The target is Fumarase D, with the sequence: MKDRTYESITSEDEVCCIIGQAVIELSTEQQPVTKSTLALKLLSMADRDSDDERVLLYWIARKAINQPQYLVNQQQQWA

The starting antibody Fv, numbered sequentially along each chain, is: VH: QVQLKESGPGLVAPSQSLSITCTVSGFSLKNAIVNWVRQPPGKGLEWLGMIMTEGDTSYNSALKSRLSISKDNSKSQVFLKMNSLHTDDTARYYCARLHKTRIRYWGQGTTLTVSS VL: DIQMTQSPASLSASVGETVTITCRASGNIFYALAWYQQKQGKSPQLLVYYALSLQDGVPSRFSGSGSGTQYSLKINSLQPEDFGSYYCQHLDVTVMTFGGGTKLEIK

All the structures and binding effects described here are computed, and none has been measured.

H:R102S + L:A32F is likely to be very detrimental to binding, relative to the starting design. In that design, H:Arg102 of CDR-H3 forms a salt bridge with the target's Asp47, and L:Ala32 of CDR-L1 rests against the target's Trp59 (H: and L: mark the binder's heavy and light chains, and target residues carry no prefix). The mutant cannot be placed on the target with any confidence. Serine cannot supply the positive charge, and phenylalanine may be too large for the space beside Trp59, but either change could be responsible. The starting design remains the parent sequence, the best so far, on which the next mutant is built.

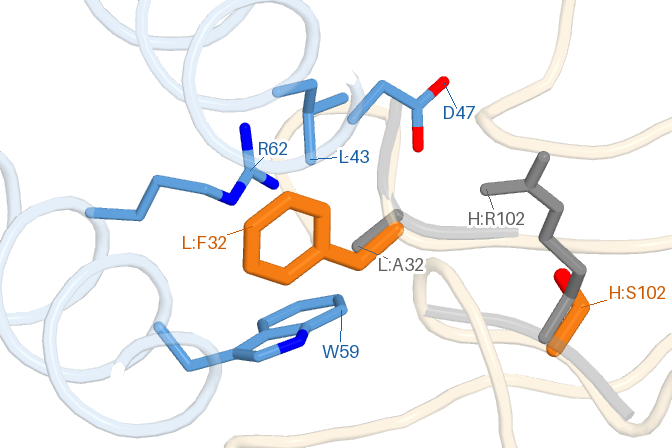
H:R102S + L:A32F laid onto the parent's pose near the target's Leu43, Asp47, Trp59 and Arg62, with old side chains gray, new ones orange and target residues blue. Throughout, dashed lines are the polar contacts of just the one model drawn; the text follows the consensus of the predictions, so the two can differ.

According to the structural model, H:N31S + H:K100G decreases binding. H:Asn31 in CDR-H1 only grazes Asp52 and Glu53. H:Lys100 in CDR-H3 does much more: it lies against Asp47, hydrogen-bonds to the backbone of Asp49 and forms a salt bridge with Asp52. The mutant has no reliable pose. Glycine strips away a side chain well matched to this acidic patch and makes the loop more flexible, so it is the likelier culprit.

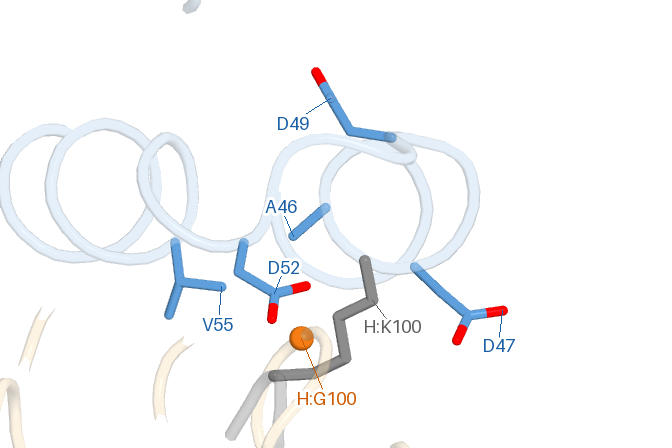
H:K100G beside the target's Ala46, Asp47, Asp49, Asp52 and Val55.

With H:K100G + H:R102Y, the binder's predicted hold on the target loosens. Both positive charges facing the acidic patch are now gone, and again the placement is uncertain. Tyrosine can donate a hydrogen bond but cannot replace arginine's charge pairing with Asp47. Together, these mutants suggest that CDR-H3 needs its basic residues, although neither residue has been changed alone.

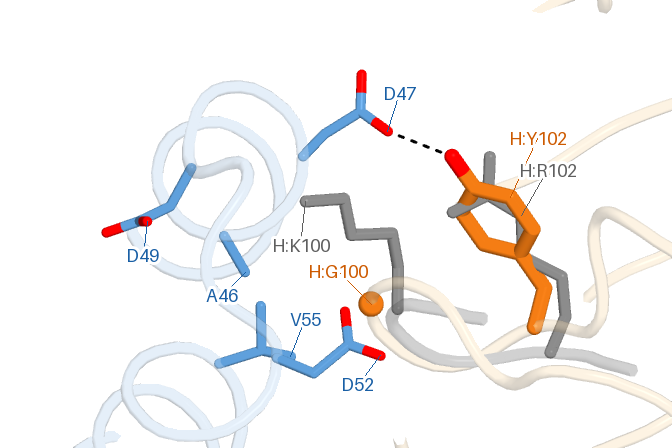
H:K100G + H:R102Y beside the target's Ala46, Asp47, Asp49, Asp52 and Val55.

Consider H:I33F + H:D56G, which tends to improve predicted binding. H:Ile33 in CDR-H1 has no consistent contact with the target, whereas the longer phenylalanine reaches Val55, a sensible hydrophobic partner. Position 56 in CDR-H2 makes no lasting contact as aspartate or glycine, but the change removes a negative charge from a binder that faces acidic residues. An unfavorable approach of H:Glu54 to the target's Glu53 also disappears. Better packing and less repulsion may both contribute, and this mutant becomes the parent sequence.

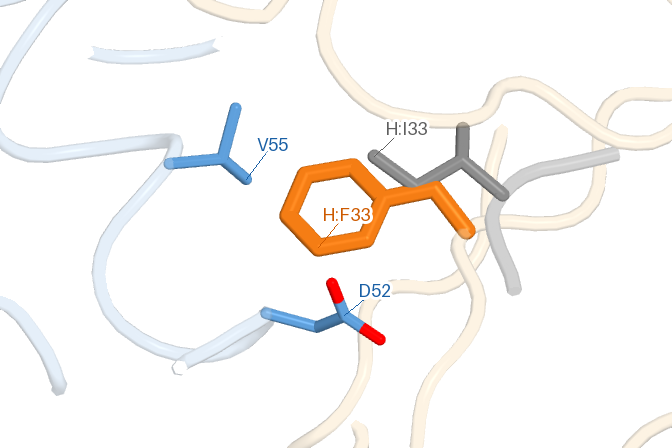
H:I33F with the target's Asp52 and Val55.

The L:I29R + L:T94S variant is predicted to lose much of its affinity. L:Ile29 in CDR-L1 hydrogen-bonds to Arg62 through its backbone, while L:Thr94 in CDR-L3 just brushes Leu56. No dependable pose emerges for the mutant. Any residue has a backbone, so why might this one matter? The isoleucine side chain may hold the loop in shape, and arginine would also bring positive charge toward Arg62 and Lys63.

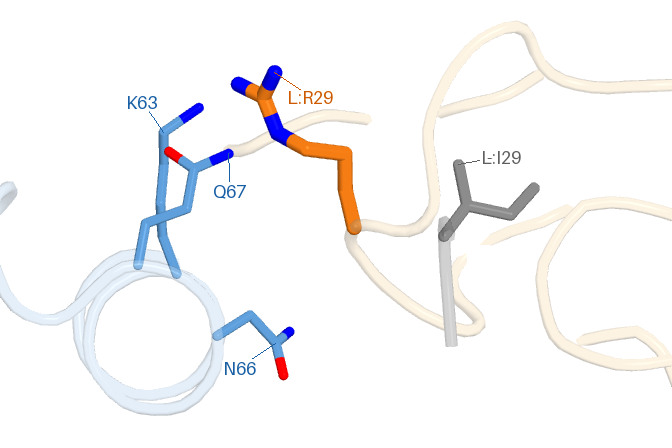
L:I29R laid onto the parent's pose, near the target's Lys63, Asn66 and Gln67.

L:I29V + L:F30K is likely to be detrimental to binding, relative to the parent sequence. Valine, a close relative of isoleucine, preserves the backbone hydrogen bond to Arg62. L:Phe30 lies across Lys35, Ala39 and Asn66; lysine keeps the latter two and its own backbone bond to Arg62, but loses Lys35, plausibly because like charges repel. Farther away, H:Phe33 leaves Val55, H:Thr101 leaves Trp59 and L:Val93 leaves Lys63, so the whole fit seems to suffer.

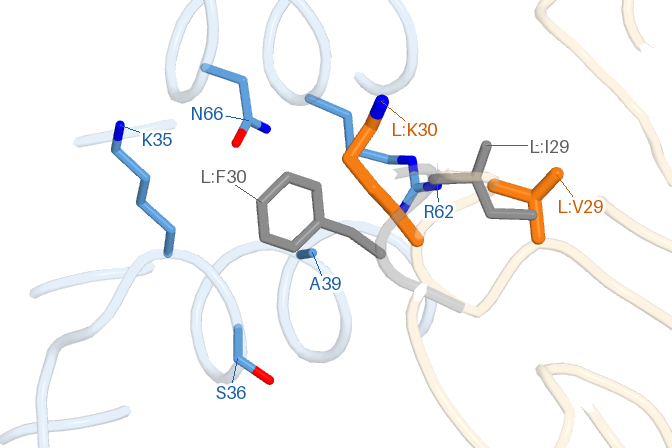
L:I29V + L:F30K with the target's Lys35, Ser36, Ala39, Arg62 and Asn66.

According to the model, L:F30D + L:L91F weakens binding. A negative charge might seem attractive near Lys35 and Arg62, yet aspartate forms no salt bridge. It retains only the contact with Ala39 and the backbone bond to Arg62. In CDR-L3, phenylalanine at 91 meets Trp59 just as leucine does. The visible loss is therefore at position 30, where a broad ring appears more useful than either charge.

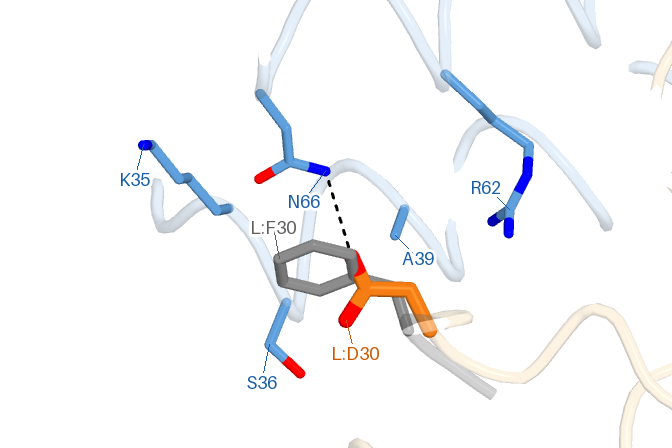
L:F30D with the target's Lys35, Ser36, Ala39, Arg62 and Asn66.

With L:I29Y + L:Y50F, the modelled hold on the target loosens sharply. L:Tyr50 in CDR-L2 sits against Leu43 and Asp47, hydrogen-bonding to the backbone of Leu43 and to Asp47. Phenylalanine lacks the hydroxyl for those bonds, and tyrosine at 29 may distort CDR-L1. The mutant has no trustworthy pose to help separate these effects, but this is the second large drop involving a bigger residue at 29.

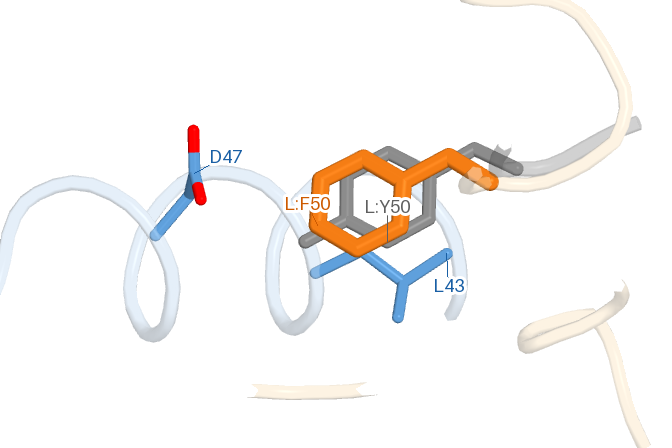
L:Y50F with the target's Leu43 and Asp47.

Consider H:N31A + H:T53S, which tends to leave predicted binding about where it is. Alanine at 31 trades a glancing contact with Asp52 for a closer one with Glu53. Serine at 53 in CDR-H2 gives up threonine's contact with Glu53 and only skims Tyr6, while H:Phe33 picks up Leu56. These look like offsetting exchanges at the rim of the interface, and the parent sequence is kept.

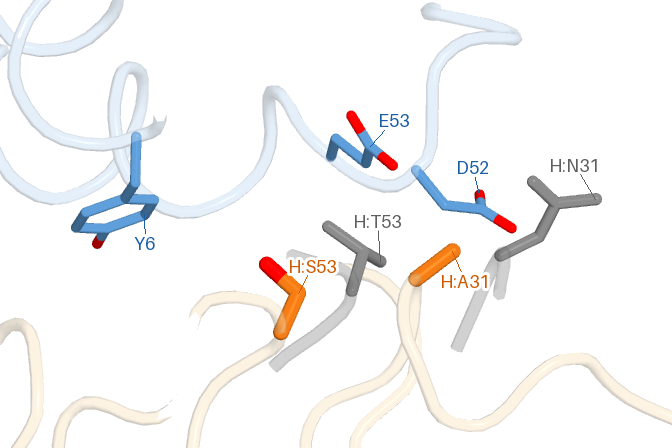
H:N31A + H:T53S with the target's Tyr6, Asp52 and Glu53.

The H:E54S + L:L91T variant gains predicted affinity. Neither glutamate nor serine at 54 contacts the target consistently, and threonine at 91 touches Trp59 as leucine did. H:Lys100 exchanges its salt bridge with Asp52 for a hydrogen bond to the backbone of Asp47. H:Phe33 loses Val55, and L:Tyr50 loses its bond to the Leu43 backbone. These contacts do not explain the gain, though removing another negative charge near an acidic surface may help. Both changes enter the parent sequence.

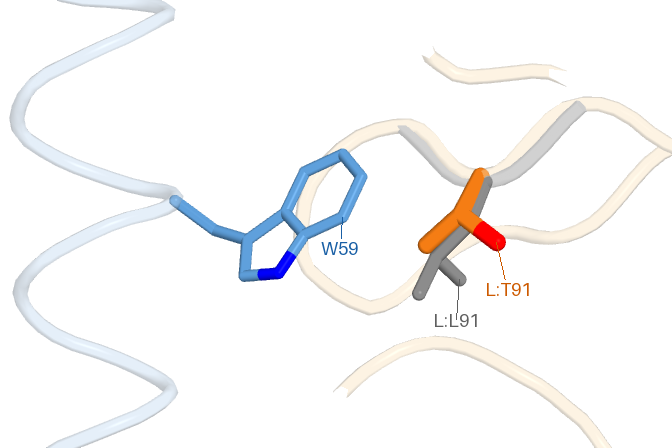
L:L91T with the target's Trp59.

H:N31R + L:D92Q is likely to be strongly detrimental to binding. Arginine at 31 finds no salt bridge and, like asparagine, merely grazes Asp52. L:Asp92 in CDR-L3 pairs with Lys63, and neutral glutamine loses that interaction without finding another. H:Lys100 switches back from the Asp47 backbone to Asp52. The broken salt bridge to Lys63 is the most evident cost, although the arginine may share the blame.

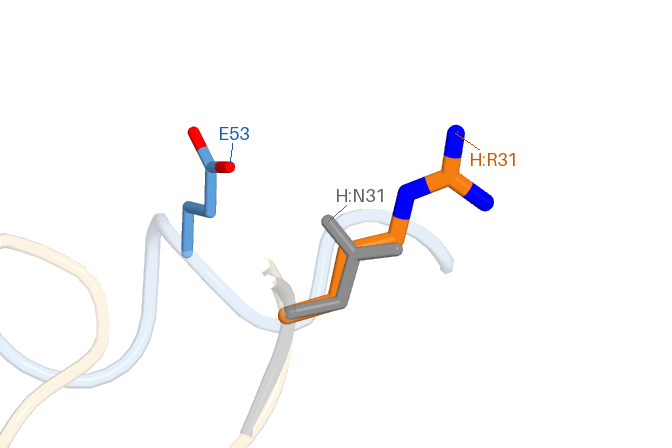
H:N31R near the target's Glu53, with the old binder laid onto the new pose.

According to the structural model, L:F30Y + L:T91N reduces binding. Tyrosine keeps most of the contacts of L:Phe30 and adds a hydrogen bond to Asn66, but loses Ser36. Asparagine at 91 still touches Trp59, and L:Tyr50 regains its bond to the Leu43 backbone. The contacts alone do not account for the decline. Perhaps the added polar groups cost more to remove from water than the new bonds repay.

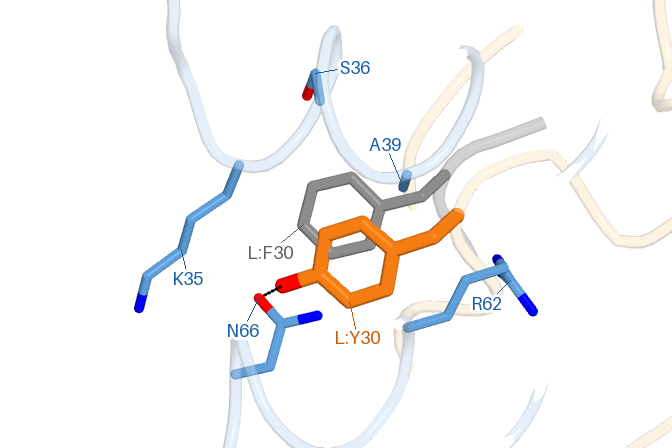
L:F30Y with the target's Lys35, Ser36, Ala39, Arg62 and Asn66.

With H:N31I + L:T91S, the binder's hold is expected to loosen. Isoleucine at 31 stays at the fringe of Asp52, offering a hydrophobic side chain to a charged neighborhood. Serine at 91 lacks threonine's methyl group and hardly reaches Trp59. Either could hurt; in this pose, some nonpolar bulk at 91 seems useful.

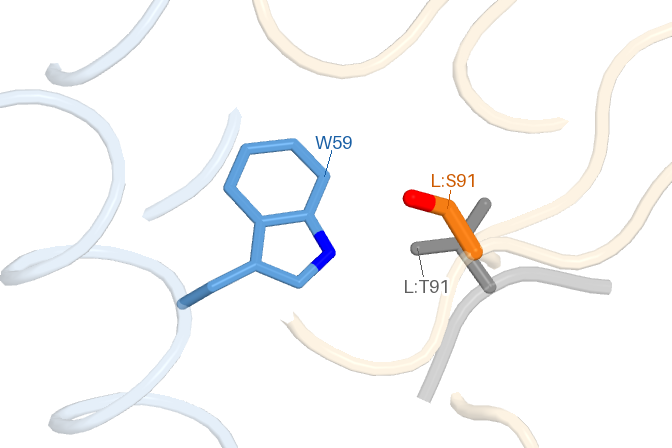
L:T91S with the target's Trp59.

Consider H:T53H + L:V93F, which leaves computed binding roughly unchanged. Histidine at 53 gives up Glu53 and only brushes Leu56. In CDR-L3, L:Val93 touches Trp59 and Ile60, whereas phenylalanine touches Trp59 and Leu56. CDR-H3 also adjusts: H:His99 hydrogen-bonds to Asp52, H:Thr101 meets Leu43, and H:Lys100 trades the Asp47 backbone for Asp52. New contacts bring no net benefit here, and neither change is retained.

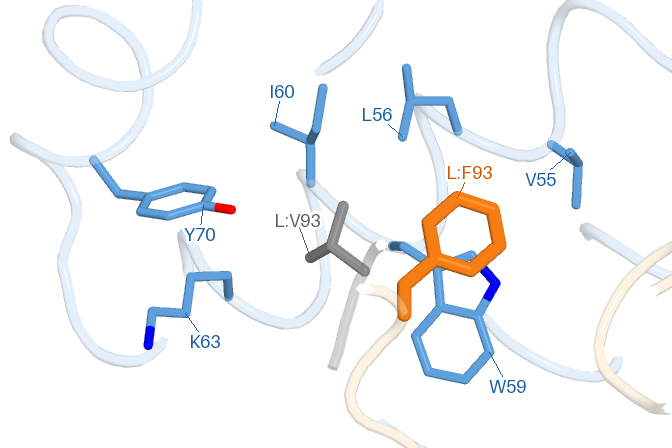
L:V93F with the target's Val55, Leu56, Trp59, Ile60, Lys63 and Tyr70.

The H:M52S + L:Y50T variant is predicted to gain affinity. Serine at 52 in CDR-H2 loses methionine's faint contact with Leu56. Threonine at 50 keeps Leu43 but gives up tyrosine's contacts with Asp47 and Trp59, including the hydrogen bond. The pose shifts: H:His99 bonds to Asp52, the H:Lys100 backbone bonds to Trp59, and H:Thr101 meets Leu43, while L:Thr91 leaves Trp59. The smaller side chains may let CDR-H3 settle more snugly. Evidently the tyrosine hydroxyl is dispensable in this setting, which casts more suspicion on L:I29Y in the earlier pair. Both changes are kept.

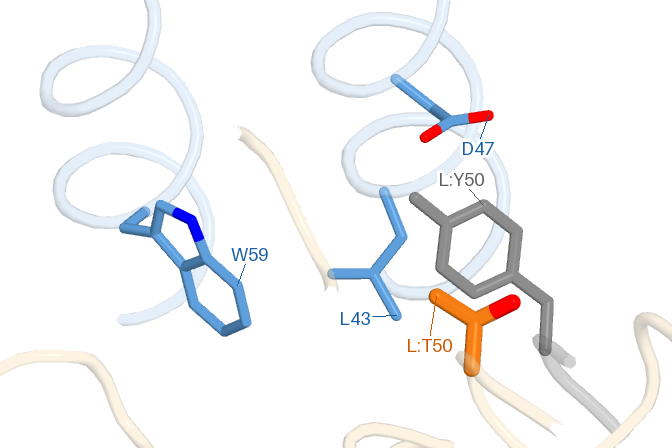
L:Y50T with the target's Leu43, Asp47 and Trp59.

That mutant is the best overall, with a confidently modelled interface and far better predicted binding than the start. It carries H:I33F + H:M52S + H:E54S + H:D56G + L:Y50T + L:L91T, and its sequence is: VH: QVQLKESGPGLVAPSQSLSITCTVSGFSLKNAFVNWVRQPPGKGLEWLGMISTSGGTSYNSALKSRLSISKDNSKSQVFLKMNSLHTDDTARYYCARLHKTRIRYWGQGTTLTVSS VL: DIQMTQSPASLSASVGETVTITCRASGNIFYALAWYQQKQGKSPQLLVYTALSLQDGVPSRFSGSGSGTQYSLKINSLQPEDFGSYYCQHTDVTVMTFGGGTKLEIK

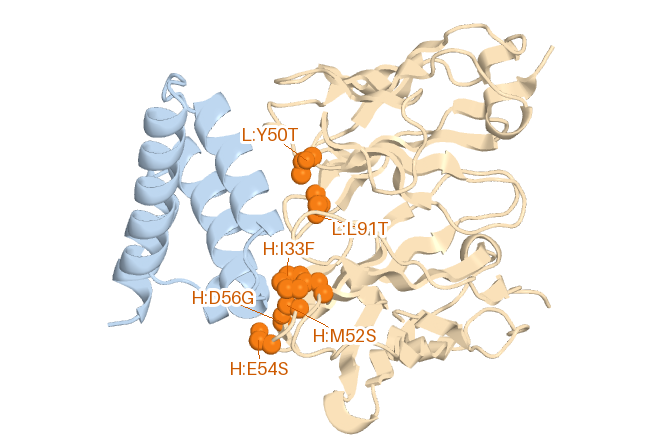
The whole final complex, with the target pale blue, the binder pale orange and side chains that differ from the start as orange spheres.

The predictions favor a binder that meets the acidic patch of Asp47, Asp49 and Asp52 with basic and hydrogen-bonding side chains: H:His99, H:Lys100, H:Thr101 and H:Arg102. Around Trp59 and Leu43, they favor compact residues at L:Ala32, L:Thr50 and L:Val93, although phenylalanine is tolerated at 93. Aromatic rings cover the flanks, with H:Phe33 on Leu56, L:Tyr31 on Leu40, and L:Phe30 across Lys35, Ser36, Ala39 and Asn66. The backbone of L:Ile29 and L:Phe30 anchors Arg62. L:Asp92 and L:Thr91 also seem worth keeping, though neither makes a steady contact in the final pose.

The predictions argue against removing the positive charges of CDR-H3, enlarging L:Ile29 or L:Ala32, putting a charged or more polar residue at L:Phe30, and keeping spare acidic residues in CDR-H2. Because every mutant combines two changes, each of these single-position preferences remains an inference.